The starting design was an antibody Fv that sat across a bacterial toxin, covering a helix and the strands and loops beside it. Every structure and binding change described here was computed, and none was measured at the bench.

The toxin: MKYEWDSEKNEWLKEERGISFEKILFHLARGDVWKLTDHPDQENYPGQRIYFVVVEDYIYLVPHVVEKDDIFLKTIIPSRKATQAYKKEQEG

The starting Fv: VH: QVQLVQSGAEVKKPGSSVKVSCKASGGTLNLYSDHWVRQAPGQGLEWMGEISLFLGSIDYNQRFKGRVTITADESTSTAYMELSSLRSEDTAVYYCARENFLSPIEGPTIWGQGTLVTVSS VL: DIVMTQTPLSLSVTPGQPASISCRSSQSLLKIGGYIFLHWYLQKPGQSPQLLIYEASNRFSGVPDRFSGSGSGTDFTLKISRVEAEDVGVYYCMQVTHTLSTFGQGTKLEIK

Here is the predicted structure of the unmutated complex.
């Protein structure tokens, strides 16, 4: 299983969101995934799924597609609501 | 382009309830969080609560002490805010504001037109 | 609750002159990973609020360059380099960092 991404998107993420696909990959390799769900809009994003990745106690949503055992990471979206839900669950 | 359309103005008596709707035009299912915010005449914005459709989570401003109920109907892409036990102080314009869970912006980016609720005896 | 305090509450500016609005939070808004979920909205007379600046310093689409935001921790500033007539309205800061979101009291900007 191999992780890939758009290098131009990765530079944009570093600059605009202070996060990179490399950092996401580091946490994926550690098993720092809270949830994996289907993308709720399958009409516009068919076959896309979302990792809920834990990075420094914060949840990042990572939409991705799978093709022949390769995983293409599309973007990285910080989520305060997912983080709140994650933290509540960790307290229980 | 997504637009938020709210239900029309209402006149209510003290002690009754009001339910304001907020529907996204375009009708596609997306990851959203809906904020509800009110503004009394001549006053500032007051946050009332938020529902995340994707997470199924709801957070309320405790100032309203259980008088507010926020719900959503995924099939119609419509959020609702119900305020019970109305008082004259609840006279305000009620806004819905939508945060796209999958956008790069973590906060409400689109606002409805507002719904005037007048509470008078 | 996090209290957001804006100063001044009212500001009267000669057209073409700069304006500066301060927003102070009762708690630090810094987050893990450097994200600051502090937003600025403008409510023009008779309109719904509209987003100007997101995440302390980023201009929203279509917002003129004369608007800029800065700050971190507890202190945040919105600046207008040259005030124009269409800038009239009430400016609000909003924090969405914690479970309960809050607004500042608003700053009314008027033209002298």
């Amino acid at each position: 299983m191999k992780y890939e991404w758009d290098s131009e998107k990765n530079e944009w993420l570093k600059e605009e969101r202070g996060i990179s696909f490399e950092k996401i990959l580091f946490h994926l390799a550690r098993g720092d995934v809270w949830k994996l769900t289907d993308h709720p809009d399958q009409e516009n994003y068919p076959g896309q799924r979302i990792y809920f990745v834990v990075v420094e106690d914060y949840i990042y949503l990572v939409p991705h597609v799978v093709e022949k055992d390769d995983i293409f990471l599309k973007t990285i979206i910080p989520s305060r609501k997912a983080t709140q839900a994650y933290k509540k669950e960790q307290e229980g | 382009q997504v637009q938020l359309v709210q239900s029309g103005a209402e006149v209510k008596k003290p002690g009754s309830s009001v339910k304001v709707s907020c529907k996204a035009s375009g009708g596609t299912l997306n990851l959203y969080s809906d904020h509800w915010v009110r503004q009394a005449p001549g006053q500032g914005l007051e946050w009332m609560g938020e529902i995340s459709l994707f997470l199924g989570s709801i957070d309320y401003n405790q100032r309203f002490k259980g008088r507010v109920t926020i719900t959503a109907d995924e099939s119609t892409s419509t959020a609702y805010m119900e305020l019970s036990s109305l008082r004259s102080e609840d006279t305000a314009v009620y806004y819905c504001a939508r945060e796209n869970f999958l956008s790069p912006i973590e906060g409400p980016t689109i606002w409805g037109q507002g719904t005037l609720v007048t509470v008078s005896s | 609750d996090i209290v957001m305090t804006q100063t001044p509450l009212s500001l009267s500016v000669t057209p073409g002159q700069p304006a500066s609005i301060s927003c102070r939070s009762s708690q630090s808004l810094l987050k893990i990973g450097g994200y600051i979920f502090l937003h600025w909205y403008l409510q023009k007379p008779g309109q719904s609020p509209q987003l100007l600046i997101y995440e302390a310093s980023n201009r929203f689409s279509g917002v003129p360059d004369r608007f800029s935001g800065s700050g971190s921790g507890t202190d945040f500033t919105l600046k207008i380099s040259r005030v124009e007539a269409e800038d009239v309205g009430v400016y609000y800061c909003m924090q969405v960092t914690h479970t309960l979101s809050t607004f500042g009291q608003g700053t009314k900007l008027e033209i002298k």

H: and L: mark the antibody's heavy and light chains, unprefixed residues belong to the toxin, and numbering runs sequentially along each chain.

On the helix, Arg80 and Lys81 drew salt bridges from an acidic group made up of H:Glu50, H:Asp59 and H:Glu99. Next door, H:Phe54, H:Phe101 and H:Leu102 covered a hydrophobic patch around Ile50, Phe52 and Leu61. The light chain's CDR-L1 loop lay against Glu56, Tyr58 and Tyr60.

The first mutant, L:p.Lys31Asp, was a far better predicted binder. In CDR-L1, the lysine had simply rested against Tyr58, whereas the aspartate kept that contact and added a hydrogen bond to the tyrosine. Reversing the charge probably also suited nearby Arg80, which traded its salt bridge to H:Glu50 for one to H:Glu106. This became the parent sequence, the running best on which further swaps were built and judged.

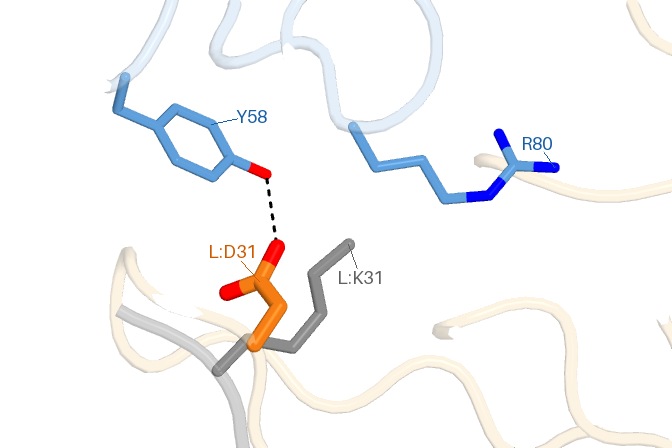
L:p.Lys31Asp beside Tyr58 and Arg80, with the old binder laid onto the new pose, the old side chain gray, the new one orange and toxin residues blue. Dashes in these pictures mark polar contacts in a single prediction; the discussion ignores those that don't recur across predictions.

H:p.Glu50Asn + H:p.Glu99Gln + L:p.Tyr35Arg was predicted to weaken binding sharply. In the parent sequence, H:Glu50 paired with Lys81 and H:Glu99 with Arg80, while L:Tyr35 touched Tyr58 and Pro78 and hydrogen-bonded to Tyr60. The mutant could not be placed reliably on the toxin. Neutralizing acids that faced a basic helix was a plausible cause, though no swap was isolated.

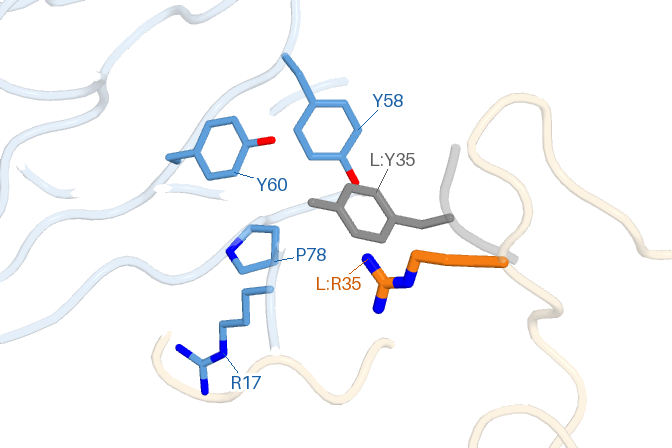
L:p.Tyr35Arg with the toxin's Arg17, Tyr58, Tyr60 and Pro78.

With H:p.Phe54Tyr + H:p.Glu99Asp, predicted binding hardly moved. The tyrosine in CDR-H2 preserved the ring's contacts with Pro40 and Phe52 and added a hydrogen bond to Thr37. The shorter acid in CDR-H3 switched its salt bridge from Arg80 to Lys81. Together these brought no net benefit, and neither was kept.

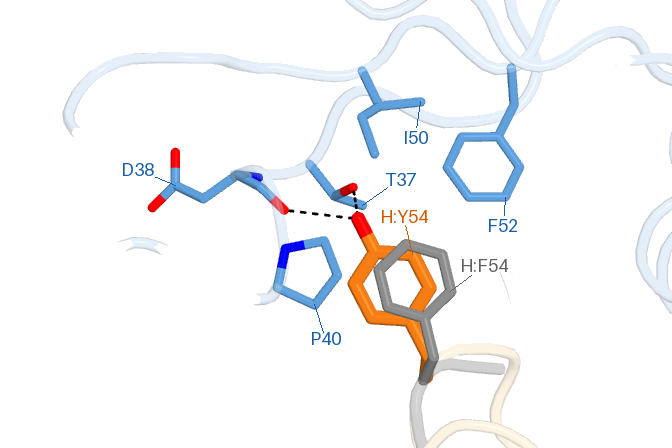
H:p.Phe54Tyr among Thr37, Pro40, Ile50 and Phe52.

H:p.Phe54Pro + H:p.Leu55Ile + H:p.Leu102Val scored below the parent sequence. Proline gave up the contacts with Pro40 and Phe52, and valine only grazed His39, Ile50 and Ile77, where leucine had fitted closely. The isoleucine still met Lys81 and Ala82 and also reached Ala85. The likeliest problem was that smaller side chains left the hydrophobic patch poorly covered.

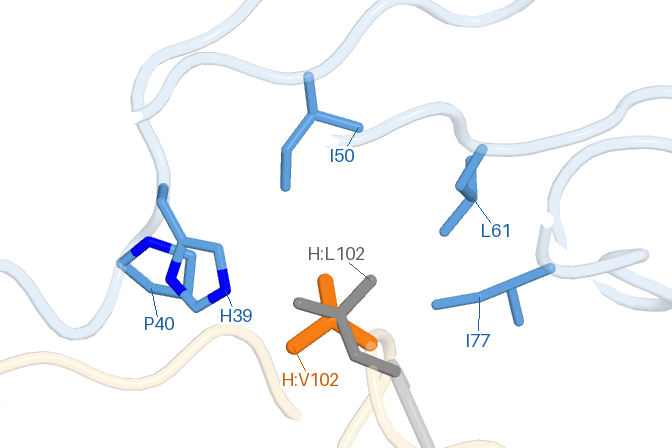
H:p.Leu102Val facing His39, Ile50, Leu61 and Ile77.

The pair H:p.Glu99Asp + L:p.Val96Gln scored about level with the parent sequence and was set aside. Aspartate again paired with Lys81 in place of Arg80. In CDR-L3, glutamine lay against Arg80 and hydrogen-bonded to it through its own backbone, just as valine had. A bond made by the main chain can often survive a new side chain.

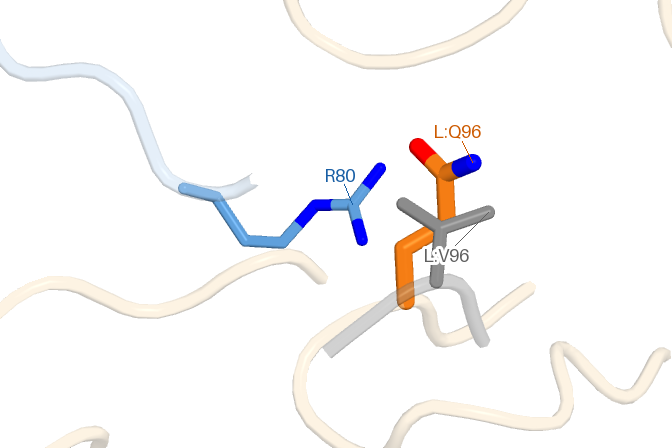
L:p.Val96Gln next to Arg80.

By the model, H:p.Glu50Lys + H:p.Asp59Pro + H:p.Leu102Trp was far less likely to bind. No dependable pose emerged, so only the old contacts offered clues. H:Asp59 had no stable partner in the parent sequence, but H:Glu50 had paired with Lys81, which a lysine would be expected to repel. Tryptophan may also have been too bulky for the leucine's place among His39, Ile50 and Ile77.

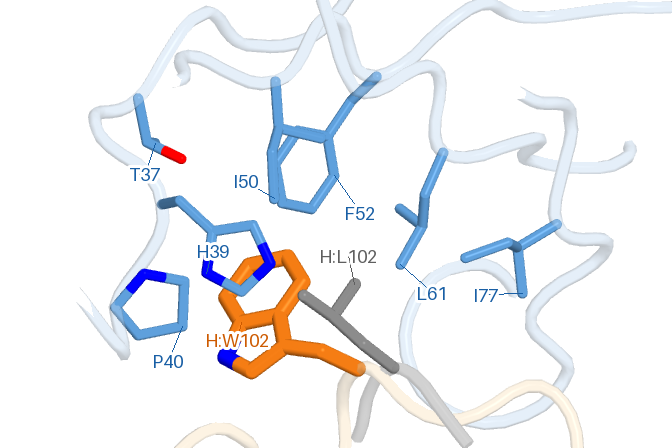
H:p.Leu102Trp with His39, Ile50, Phe52, Leu61 and Ile77.

L:p.Gly33Ile + L:p.Tyr35Arg was predicted to strengthen binding. Glycine had scarcely reached Tyr58, and isoleucine supplied a hydrophobic side chain to lean on the ring. Arginine replaced the old tyrosine's packing and its bond to Tyr60 with a hydrogen bond to the Pro78 backbone. Either swap could have helped, and both entered the parent sequence. The result also suggested that the earlier mutant containing this arginine had suffered mainly from losing its glutamates.

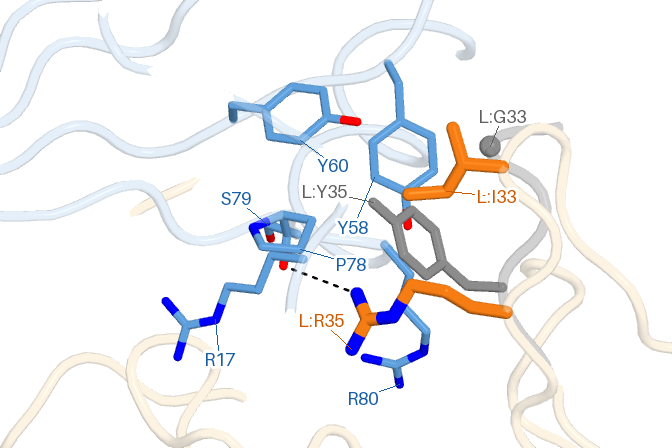
L:p.Gly33Ile + L:p.Tyr35Arg near Tyr58, Tyr60 and Pro78.

H:p.Leu29His + H:p.Leu102Pro + H:p.Glu106Arg made a much poorer predicted binder, with no trustworthy placement on the toxin. H:Leu29 had only skirted Pro40 and Asp41, but H:Leu102 had nestled against His39, Ile50 and Leu61. H:Glu106 had formed a salt bridge with Arg80 and hydrogen-bonded to the backbone of Arg80 and Lys81. An arginine there would face like charges, and proline may have distorted CDR-H3 as well.

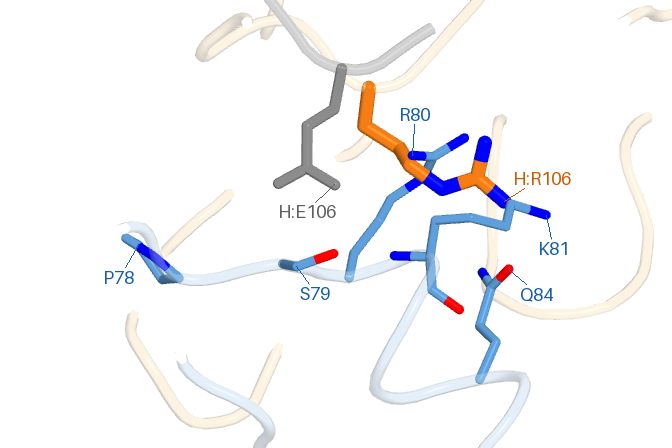
H:p.Glu106Arg laid onto the earlier design's pose, beside Ser79, Arg80, Lys81 and Gln84.

On its own, L:p.Arg35His was predicted to impair binding. Histidine rested against Pro78 but lacked the arginine's hydrogen bond to that residue's backbone. A long, flexible donor seemed better able to reach the carbonyl, and the arginine stayed.

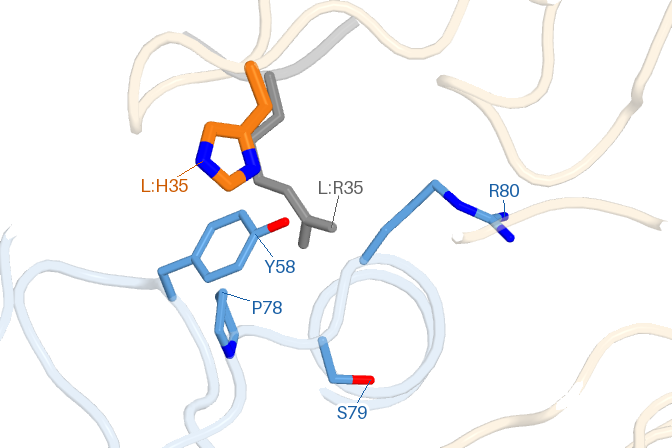
L:p.Arg35His with Tyr58, Pro78, Ser79 and Arg80.

Next came L:p.Ile32Gln + L:p.Ala56Val + L:p.Thr97Phe, which scored above the parent sequence. Isoleucine had lain against Asp57 and Tyr58. Glutamine kept the Tyr58 contact and hydrogen-bonded to Lys87 and the Glu56 backbone, apparently a better match for this polar edge. In CDR-L3, phenylalanine retained the threonine's main-chain bond to Gln84, took over the one L:Val96 had made to Arg80, and packed against that arginine. Neither alanine nor valine in CDR-L2 had a lasting contact. The credit could not be divided, and all three swaps were carried forward.

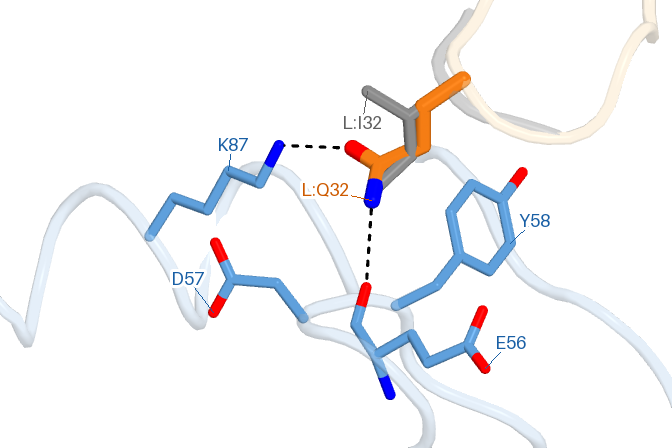
L:p.Ile32Gln among Glu56, Asp57, Tyr58 and Lys87.

H:p.Thr28Val + L:p.Thr99Asp left predicted binding essentially unchanged and was not adopted. The valine in CDR-H1 brushed Asp41, where threonine had made no consistent contact. The aspartate exchanged packing against Gln84 for a salt bridge with Lys88, while L:Phe97 lost its main-chain bond to Gln84. The gains and losses may have cancelled.

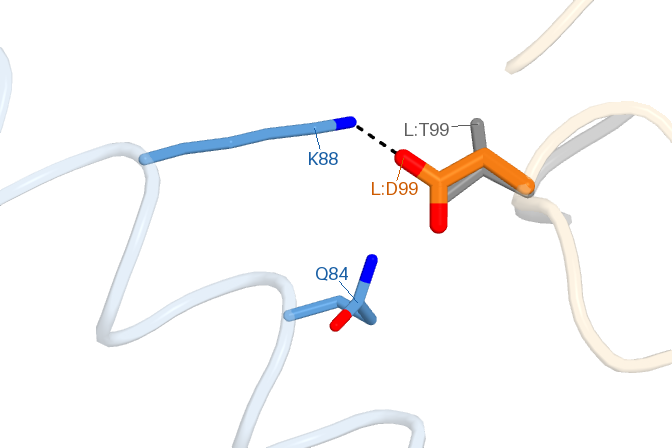
L:p.Thr99Asp beside Gln84 and Lys88.

L:p.His98Gln was neither a better nor a poorer predicted binder. Both side chains made only glancing contact with Gln84, so little seemed to depend on the choice, and the parent sequence stood.

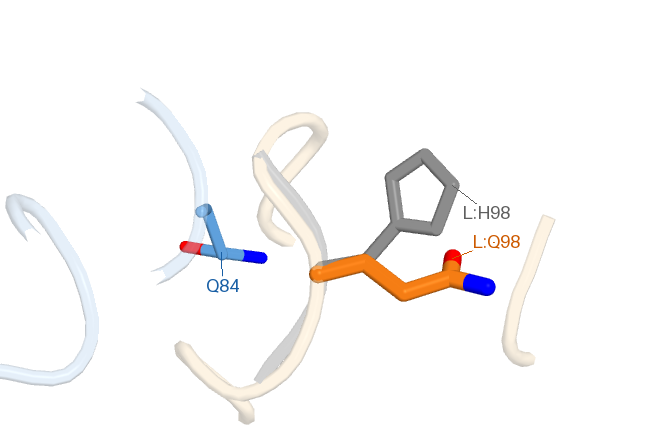
L:p.His98Gln next to Gln84.

The mutant H:p.Glu99Gln + H:p.Leu102Tyr + L:p.Asp31Met scored far below the parent sequence. H:Glu99, by now paired with Lys81, gave way to a neutral residue that hydrogen-bonded to Arg80. Tyrosine found hydrogen bonds to His39 and Arg17 and still touched Ile77, but lost the leucine's hold on Ile50 and Leu61. Methionine stayed against Tyr58 without the aspartate's hydrogen bond or Arg80 contact. The whole pose shifted, and new salt bridges elsewhere evidently did not compensate.

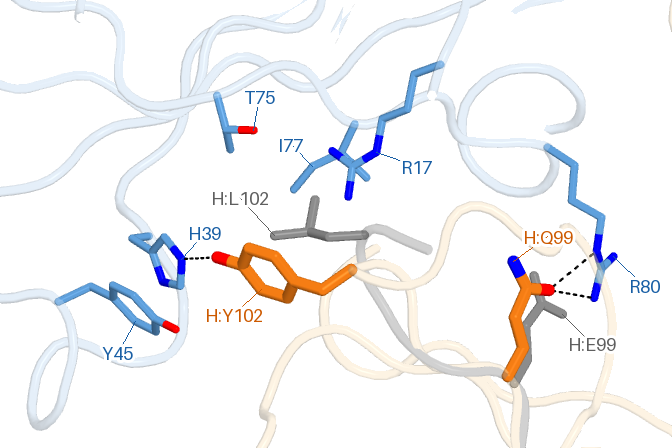
H:p.Glu99Gln + H:p.Leu102Tyr with Arg17, His39, Ile77 and Arg80, the old binder laid onto the new pose.

H:p.Glu99Asp + L:p.Asp31Tyr + L:p.Ile33Phe was predicted to impair binding severely. The heavy-chain aspartate kept the Lys81 salt bridge and had been tolerated before, which pointed toward CDR-L1. There, tyrosine still touched Tyr58 and Arg80 but gave up the negative charge and the hydrogen bond to Tyr58, while phenylalanine spread from Tyr58 onto Tyr60. L:Arg35 also lost its bond to Pro78, perhaps because the new rings crowded the loop.

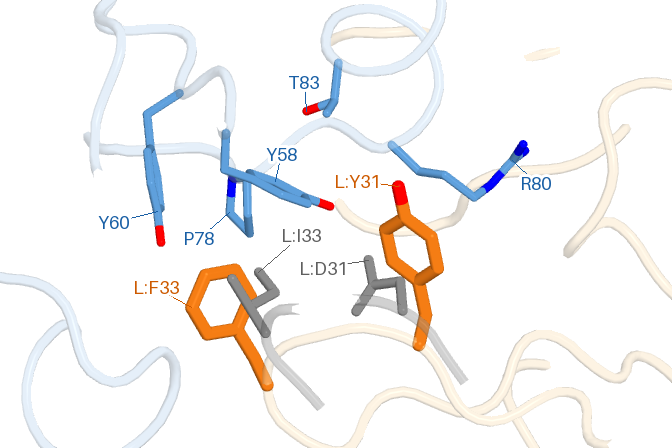
L:p.Asp31Tyr + L:p.Ile33Phe near Tyr58, Tyr60, Pro78 and Arg80.

By the model, H:p.Ser33Asn was about as likely to bind as the parent sequence. Like serine, the asparagine in CDR-H1 only just reached Lys81. H:Glu99 gained some packing against that lysine, but the mutant was not taken forward.

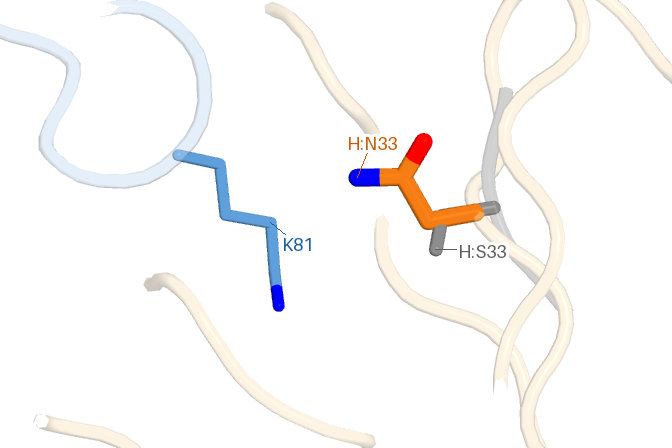
H:p.Ser33Asn beside Lys81.

H:p.Ser33Thr made no appreciable difference to predicted binding either. With its extra methyl group, threonine settled against Lys81, which serine had merely skimmed. Closer contact alone was apparently worth little here, and serine remained.

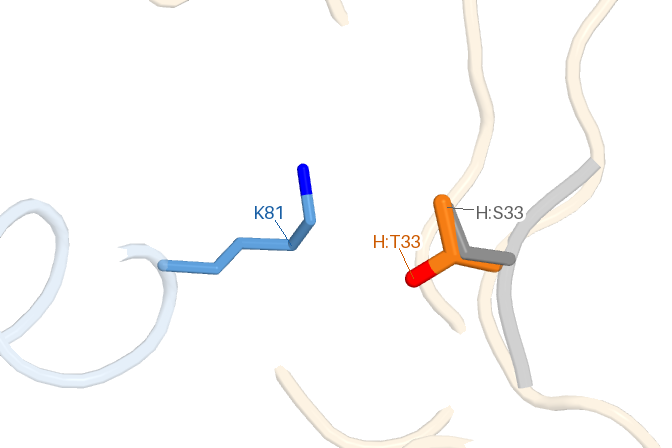
H:p.Ser33Thr beside Lys81.

H:p.Ser33Asn + H:p.Phe54Met + H:p.Pro104Tyr gave a better predicted binder, and all three swaps were kept. In CDR-H3, proline had hardly met Arg17 and Ile77, whereas tyrosine laid its broad side chain against Arg17 and Pro78. Methionine held on to Pro40 but lost the phenylalanine's contacts with Ile50 and Phe52, and neighboring H:Leu55 reached Ala85. Asparagine again only grazed Lys81 and had done nothing alone. The tyrosine's added surface was an attractive explanation, but its effect could not be separated from the methionine's.

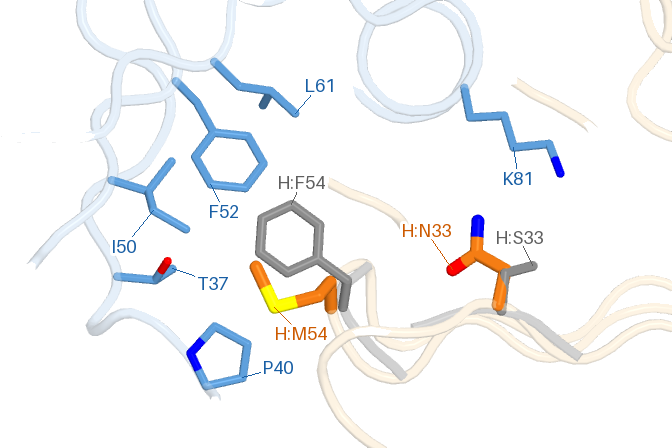
H:p.Ser33Asn + H:p.Phe54Met with Pro40, Ile50, Phe52 and Lys81.

That mutant was the best design overall and a far better predicted binder than the start, with a confidently modelled interface. It carried H:p.Ser33Asn + H:p.Phe54Met + H:p.Pro104Tyr and L:p.Lys31Asp + L:p.Ile32Gln + L:p.Gly33Ile + L:p.Tyr35Arg + L:p.Ala56Val + L:p.Thr97Phe.

The final Fv: VH: QVQLVQSGAEVKKPGSSVKVSCKASGGTLNLYNDHWVRQAPGQGLEWMGEISLMLGSIDYNQRFKGRVTITADESTSTAYMELSSLRSEDTAVYYCARENFLSYIEGPTIWGQGTLVTVSS VL: DIVMTQTPLSLSVTPGQPASISCRSSQSLLDQIGRIFLHWYLQKPGQSPQLLIYEVSNRFSGVPDRFSGSGSGTDFTLKISRVEAEDVGVYYCMQVFHTLSTFGQGTKLEIK

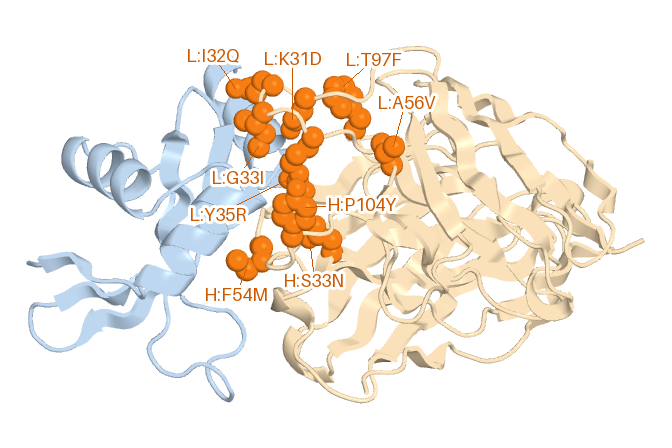
The whole final complex, with the toxin pale blue, the antibody pale orange and side chains that differ from the start as orange spheres.

Against this toxin, the predictions favored acidic side chains around Arg80 and Lys81. H:Glu50 and H:Glu99 paired with the lysine, with aspartate tolerated in place of H:Glu99, and H:Glu106 held the helix backbone. The clearest single lesson was L:Asp31, a short acid that could hydrogen-bond to Tyr58 while sitting beside Arg80.

Around those charges, the model preferred medium-sized hydrophobic cover for Ile50 and Leu61, supplied by H:Leu102 alongside the ring of H:Phe101. It also favored combinations that put L:Ile33 on Tyr58, L:Phe97 on Arg80 and H:Tyr104 on Arg17 and Pro78, with the long polar side chains of L:Gln32 and L:Arg35 reaching the toxin's backbone.

The warnings came mostly from combined swaps, so they were less certain for any one position. Predicted binding fell in mutants that neutralized or reversed the acids facing the helix, shrank or enlarged H:Leu102, put histidine in place of L:Arg35, or replaced L:Asp31 and L:Ile33 with aromatic rings. Extra polar contacts to Thr37 or Lys88 came with no predicted gain.